# Nanobody side chains against the DnaJ J domain

The target is the J domain of chaperone protein DnaJ from Buchnera aphidicola subsp. Cinara cedri.

Target sequence: DYYTTLNISNTASQLDIKRAYKKLAIKYHPDRNQGNKTAEEKFKKIKQAYEILSDTKKRNLYDQYG

Starting nanobody, numbered sequentially along the chain: DVQLVESGGGLVQPGGSLRLSCAASGFTFSYYSLGWFRQAPGKEREFIGAIKAGGGTAFYAVSEKGRFTISRDNSKNTLYLQMNSLRPEDTAVYYCAAGVSSISSANAYLYWGQGTLVTVSS

Backbone model:
Amino acid sequence: DYYTTLNISNTASQLDIKRAYKKLAIKYHPDRNQGNKTAEEKFKKIKQAYEILSDTKKRNLYDQYG
Amino acid sequence: DVQLVESGGGLVQPGGSLRLSCAASGFTFSYYSLGWFRQAPGKEREFIGAIKAGGGTAFYAVSEKGRFTISRDNSKNTLYLQMNSLRPEDTAVYYCAAGVSSISSANAYLYWGQGTLVTVSS
Repeated sequence: DYYTTLNISNTASQLDIKRAYKKLAIKYHPDRNQGNKTAEEKFKKIKQAYEILSDTKKRNLYDQYG
Repeated sequence: DVQLVESGGGLVQPGGSLRLSCAASGFTFSYYSLGWFRQAPGKEREFIGAIKAGGGTAFYAVSEKGRFTISRDNSKNTLYLQMNSLRPEDTAVYYCAAGVSSISSANAYLYWGQGTLVTVSS
């Protein structure tokens, strides 16, 4: 669930999605977490969630079908 | 430019096997769910199966009864469809698609290939 991945509500605004992504991306960025495989996996999941949720068309499809 | 290109189609005899490939470019392949569909002449497009963005086990339309196997190789940006025990009824244009979820509805898929023709005939 991409909303759970970003720790936001499924009613979150696009601004909230962007803010949540930035916060988590900084926390789990490889430069701050070198060698931490759990953080690497979280960073990949955070980027995947943002790819879909930050685009209104993709988000609408995700909400409807996902 | 987003591009999905199917290959591996052709003429095969009943009972034979064929492996289709779908090469992706222009997007981050590992972020998307992927699906295979087919369309026989005069018929509606039919869902074959899909595999999630995160990987794991593919899920299939009930009608396939274990003859088809879907896999993905994120390092090669390629989706595969292995088809065994082919029958004349499998004759169709086969399409790969990338989307936001791994479900049977074509509407969940954003990007589509041009298709590759599979003909099963003696």

Nothing here is measured in a laboratory: every structure and outcome is a computed prediction.

## CDR2 and the end of CDR3

Ala53, in the binder's CDR2, only grazes the target's Tyr2 and Gln48. How does Ala53Glu compare with the starting design?

Prediction: The candidate ranks worse, so the starting design remains the current lead. No reliable placement on the target emerges. A long, charged glutamate may be hard to accommodate where a methyl group sits, though there are no dependable contacts to confirm this.

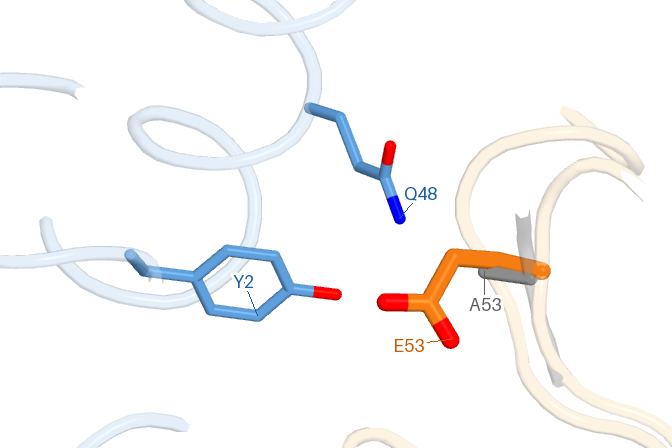
Ala53Glu laid onto the earlier design's pose, with the old side chain in gray, the new one in orange, and target residues Tyr2 and Gln48 in blue. Only one of the repeated predictions is pictured each time, with dashes for its possible hydrogen bonds; the text goes by what most predictions agree on, which may be fewer bonds.

At the end of CDR3, the binder's Tyr111 lightly brushes target Lys58. What does Tyr111Arg do?

Prediction: The modelled interaction gets weaker, and the edit is dropped. The arrangement of the complex becomes uncertain. One plausible cause is repulsion, since arginine brings a positive charge near the target's Lys57 and Lys58.

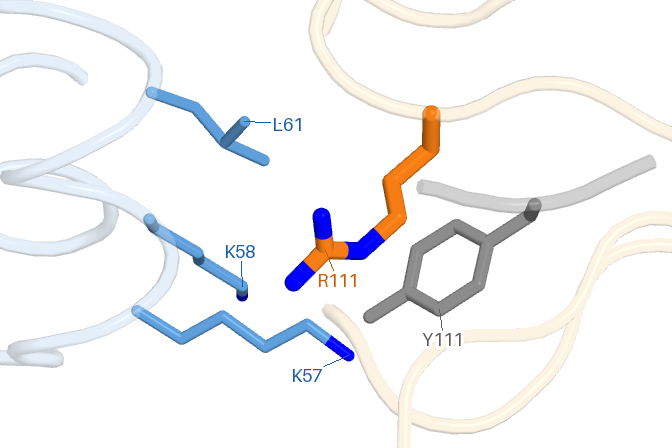
Tyr111Arg with target residues Lys57, Lys58 and Leu61.

## Around the target's Tyr65 and Gln48

Ser105 in CDR3 rests against the target's Tyr65. How does a candidate with Ser105Lys fare?

Prediction: It is predicted to bind better and becomes the current lead. Lys105 still lies against Tyr65, and the binder's Leu110 gains a contact with target Lys57. Lysine's long chain may cover the aromatic ring more fully than serine can, and its charge may interact favorably with the ring's face.

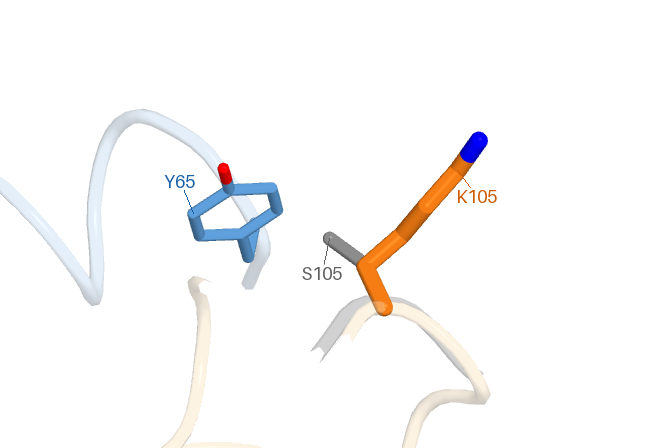
Ser105Lys beside the target's Tyr65.

In CDR1, Tyr31 lies along a target helix, touching Lys47, Gln48 and Glu51. What follows when Tyr31Phe removes its hydroxyl?

Prediction: The modelled interaction gets stronger, and the edit is carried forward. Phe31 keeps the same neighbors and adds a backbone hydrogen bond to Gln48. The ring seems to supply the useful packing, and without the hydroxyl the residue may settle into a better position for that bond.

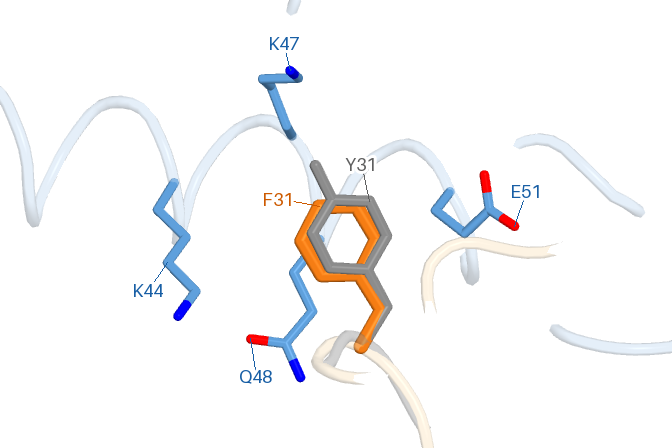
Tyr31Phe with target residues Lys44, Lys47, Gln48 and Glu51.

The binder's Lys105 leans on target Tyr65. What happens when Lys105Leu puts a branched hydrocarbon there?

Prediction: This candidate ranks worse, and Lys105 stays. Leucine also touches Tyr65, so the contacts alone do not explain the difference. Since lysine outranks both serine and leucine, its reach or charge probably matters more than hydrophobicity.

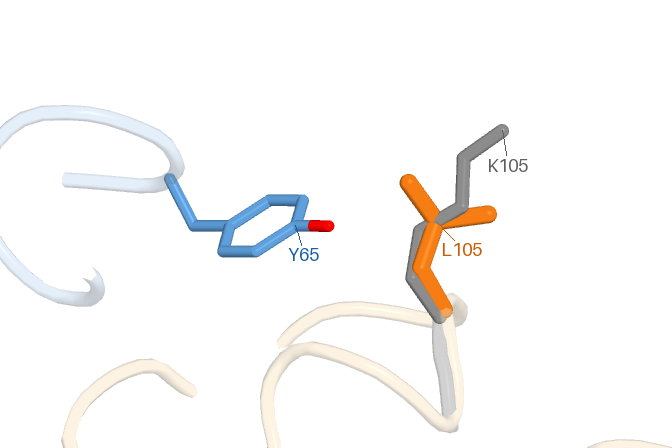
Lys105Leu beside the target's Tyr65.

Ile103 is another CDR3 residue in contact with target Tyr65. What is the effect of Ile103Thr?

Prediction: Binding is predicted to improve, and Thr103 joins Phe31 and Lys105 in the current lead. Threonine makes no consistent contact with the target, so direct packing does not account for the gain. A smaller, more polar residue might suit the loop's shape or its exposure to water.

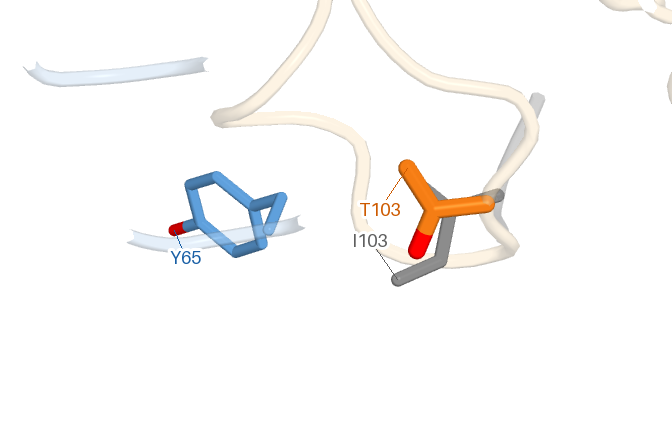
Ile103Thr shown with the target's Tyr65.

## Along CDR1

The binder's Tyr32 hydrogen-bonds to target Glu51 and Lys58, and sits against both of them and Ile52. How does Tyr32Phe compare with the current lead?

Prediction: It is predicted to bind far worse, and Tyr32 is retained. The nanobody no longer has a well-defined position on the target. Phenylalanine preserves the ring and lacks only the hydroxyl, which suggests that hydrogen bonding to these two charged residues is central to the interface.

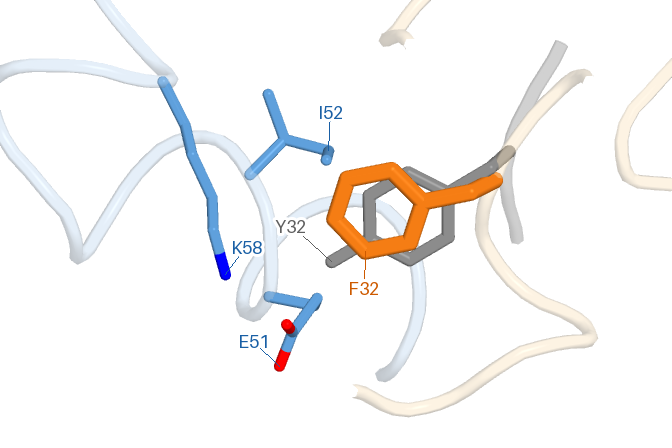
Tyr32Phe with target residues Glu51, Ile52 and Lys58.

Leu34, also in CDR1, has no lasting contact with the target. What does Leu34Met change?

Prediction: The ranking is essentially unchanged, and the current lead keeps leucine. Methionine makes no regular contact either. Exchanging similarly sized hydrophobic residues away from the binding surface probably leaves the loop much as it is.

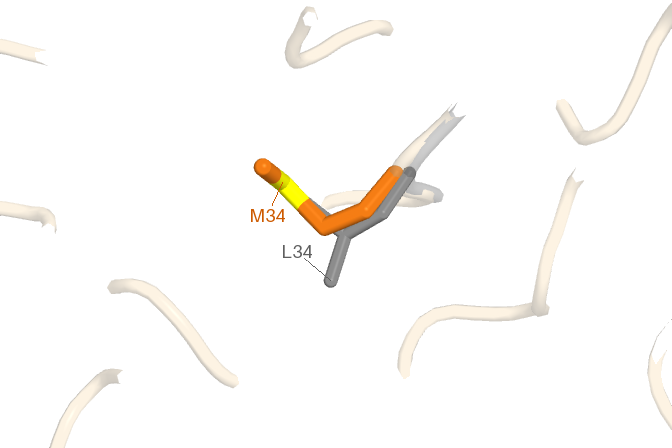
Leu34Met, with no target residue close enough to be drawn.

The binder's Phe31 contacts target Lys47, Gln48 and Glu51, with a backbone hydrogen bond to Gln48. Where does Phe31Leu rank?

Prediction: It ranks worse and is set aside. Leucine touches the same residues, but the backbone bond disappears. Elsewhere, binder Ser101 loses its contact with target Tyr65 and its hydrogen bond to the backbone of Gly66, while binder Leu110 parts from Lys57. New contacts from binder Ala53 to Gln48 and Ser101 to Tyr62, plus a hydrogen bond from binder Asn107 to Tyr65, apparently do not compensate. Replacing a flat ring with a branched chain may shift how the whole nanobody sits.

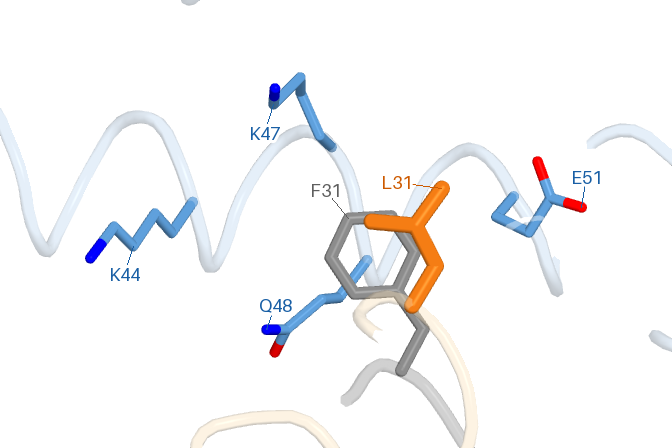
Phe31Leu with target residues Lys44, Lys47, Gln48 and Glu51.

Binder Tyr32 nestles against target Ile52 while hydrogen-bonding to Glu51 and Lys58. What comes of Tyr32Thr, which carries a hydroxyl on a shorter side chain?

Prediction: The modelled interaction gets far weaker, and tyrosine stays. The candidate yields no trustworthy bound structure. Threonine's hydroxyl probably cannot reach the same partners. Taken with Tyr32Phe, this suggests that the position needs both the hydroxyl and the ring that holds it out.

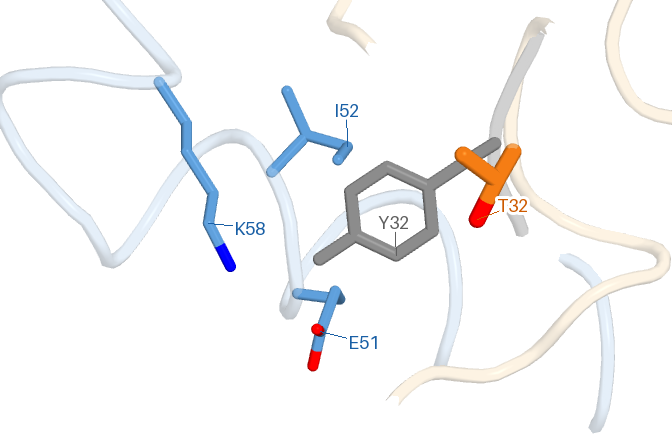
Tyr32Thr laid onto the earlier design's pose, with target residues Glu51, Ile52 and Lys58.

## CDR3 and CDR1 against the target's helices

Ala108 in CDR3 sits against the target's Tyr65. How does the interface respond to Ala108Met?

Prediction: The candidate ranks far worse, so alanine is kept. Met108 touches target Leu61 and Gln64 instead of Tyr65, and binder Ser101 loses its hydrogen bond to the Gly66 backbone. The longer side chain likely does not fit alanine's space and disturbs the loop's seating around Tyr65.

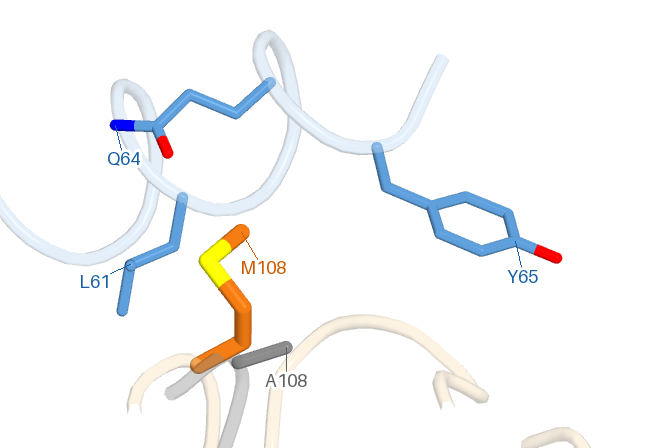
Ala108Met with target residues Leu61, Gln64 and Tyr65.

Binder Phe31 has its backbone bond to Gln48 and lies across target Lys47, Gln48 and Glu51. With Thr103 now present in the binder, what does Phe31Tyr do?

Prediction: Restoring tyrosine is predicted to make binding worse, and Phe31 remains. The packing partners are the same, but the backbone bond is lost. This mirrors the earlier comparison and supports the idea that the hydroxyl nudges the residue into a less favorable position.

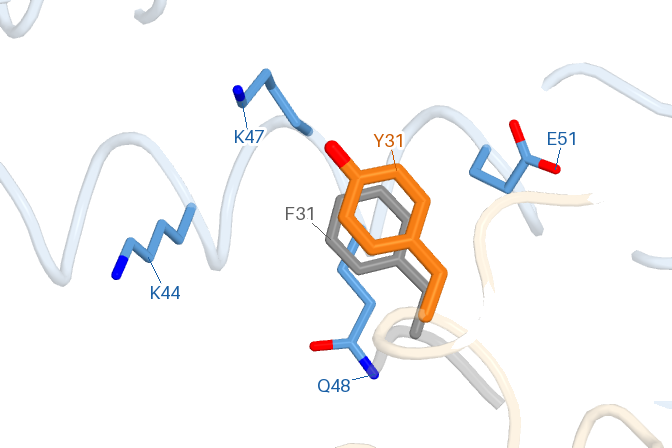
Phe31Tyr with target residues Lys44, Lys47, Gln48 and Glu51.

In CDR3, Leu110 meets the target's Lys57, Lys58 and Leu61. How does Leu110Phe fare?

Prediction: The modelled interaction becomes much weaker, leaving the current lead as it is. Phe110 retains Lys58 and Leu61 but loses Lys57. Binder Val100 also loses Lys58, and Ser101 loses its hold on both Tyr65 and Gly66. In exchange, binder Asn107 touches Tyr65 and Tyr111 hydrogen-bonds to Lys58. The bulkier, rigid ring seems to displace CDR3 from a surface that leucine fits well.

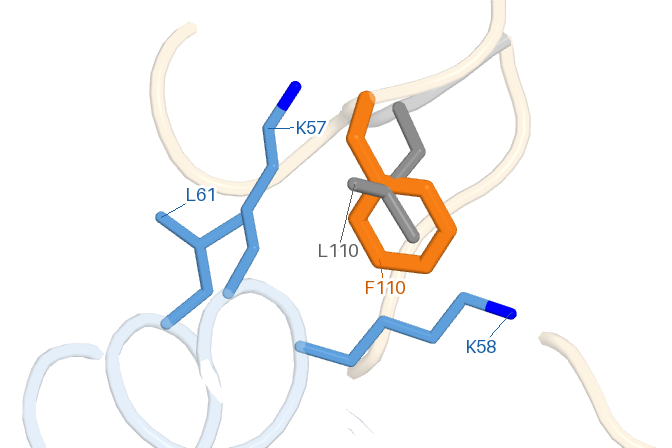
Leu110Phe with target residues Lys57, Lys58 and Leu61.

Back in CDR1, Phe31 spans target Lys47, Gln48 and Glu51. What is expected of Phe31Val?

Prediction: This candidate is predicted to bind far worse and is not kept. Valine touches Gln48 and Glu51 but loses Lys47 and the backbone bond. As with leucine here, binder Ser101 lets go of Tyr65 and Gly66, and Leu110 of Lys57. Binder Ser30 gains a backbone hydrogen bond to Gln48, and Asn107 both touches and hydrogen-bonds to Tyr65. Valine is hydrophobic, but probably too short to cover this stretch of helix.

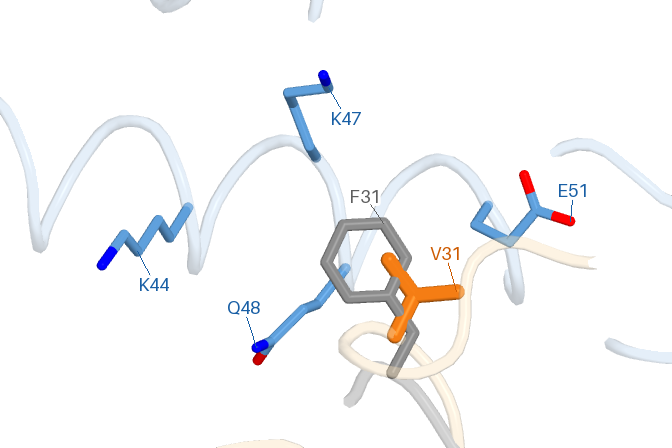
Phe31Val with target residues Lys44, Lys47, Gln48 and Glu51.

Val100 in CDR3 is surrounded by the target's Ile52, Lys58, Leu61 and Tyr62. What happens with Val100Phe?

Prediction: It ranks far below the current lead, which keeps valine. No convincing bound arrangement is found. The surrounding residues appear to form a snug, largely hydrophobic pocket with too little room for a phenyl ring.

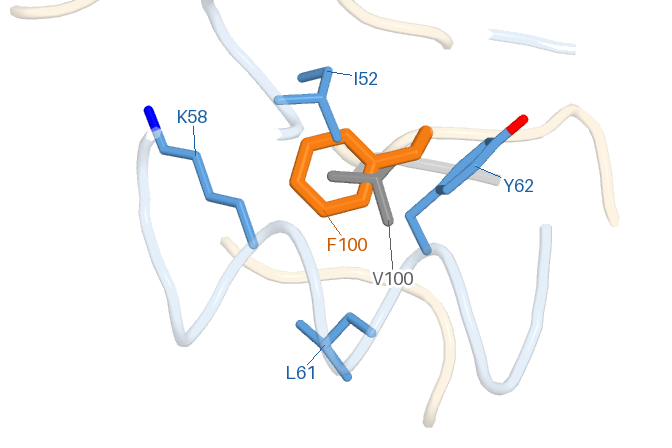
Val100Phe with target residues Ile52, Lys58, Leu61 and Tyr62.

The ring of binder Phe31 covers target Lys47, Gln48 and Glu51, all polar residues. How does Phe31Ser, with its small polar side chain, compare?

Prediction: Modelled binding is far weaker, and phenylalanine stays. Like valine, serine touches only Gln48 and Glu51 and lacks the backbone bond. The same binder Ser101 and Leu110 contacts vanish, while Ser30 gains a backbone bond to Gln48 and Asn107 touches Tyr65. Although these target side chains have polar tips, their carbon stems likely offer a surface better matched by a broad ring.

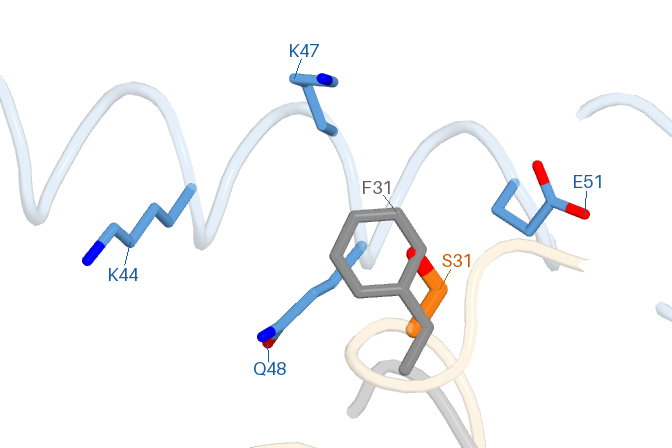
Phe31Ser with target residues Lys44, Lys47, Gln48 and Glu51.

## The interface as a whole

The best candidate in the series carries Tyr31Phe + Ile103Thr + Ser105Lys. It ranks far better than the starting design, and its interface is predicted with confidence.

Final sequence: DVQLVESGGGLVQPGGSLRLSCAASGFTFSFYSLGWFRQAPGKEREFIGAIKAGGGTAFYAVSEKGRFTISRDNSKNTLYLQMNSLRPEDTAVYYCAAGVSSTSKANAYLYWGQGTLVTVSS

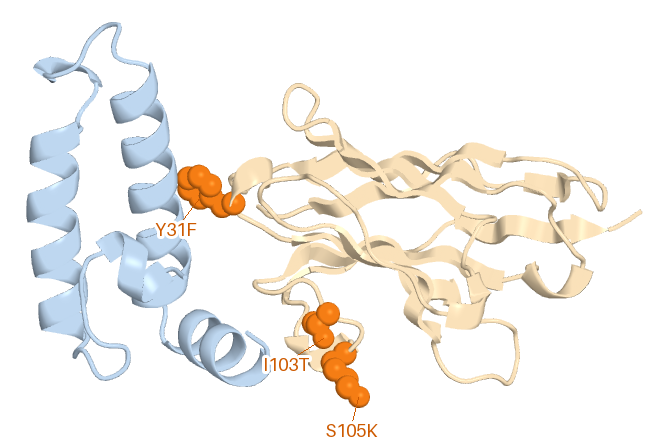
The whole final complex, with the target in pale blue, the binder in pale orange, and the side chains that differ from the start as orange spheres.

Against the target helix bearing Lys47, Gln48, Glu51 and Ile52, the predictions favor two CDR1 aromatics with different jobs. Position 31 does best with phenylalanine: tyrosine and leucine rank worse, and the shorter valine and serine far worse. Position 32 calls for tyrosine, whose ring provides packing while its hydroxyl can link target Glu51 and Lys58.

Against the helix running from Lys57 to Tyr65, they favor hydrophobic CDR3 residues of modest size: Val100 in the pocket, Ala108 against Tyr65, and Leu110 across Lys57, Lys58 and Leu61. Lysine is preferred at binder position 105, and threonine over isoleucine at 103. Binder Ser101 touches Tyr65 and bonds to the Gly66 backbone. Several lower-ranked candidates lose that bond, though no edit tests it alone.

The predictions argue against enlarging binder positions 100, 108 or 110, removing either CDR1 ring or the Tyr32 hydroxyl, and placing glutamate at 53 or arginine at 111. Overall, they favor side chains that fit the available space closely and leave Tyr32's hydrogen bonds in place.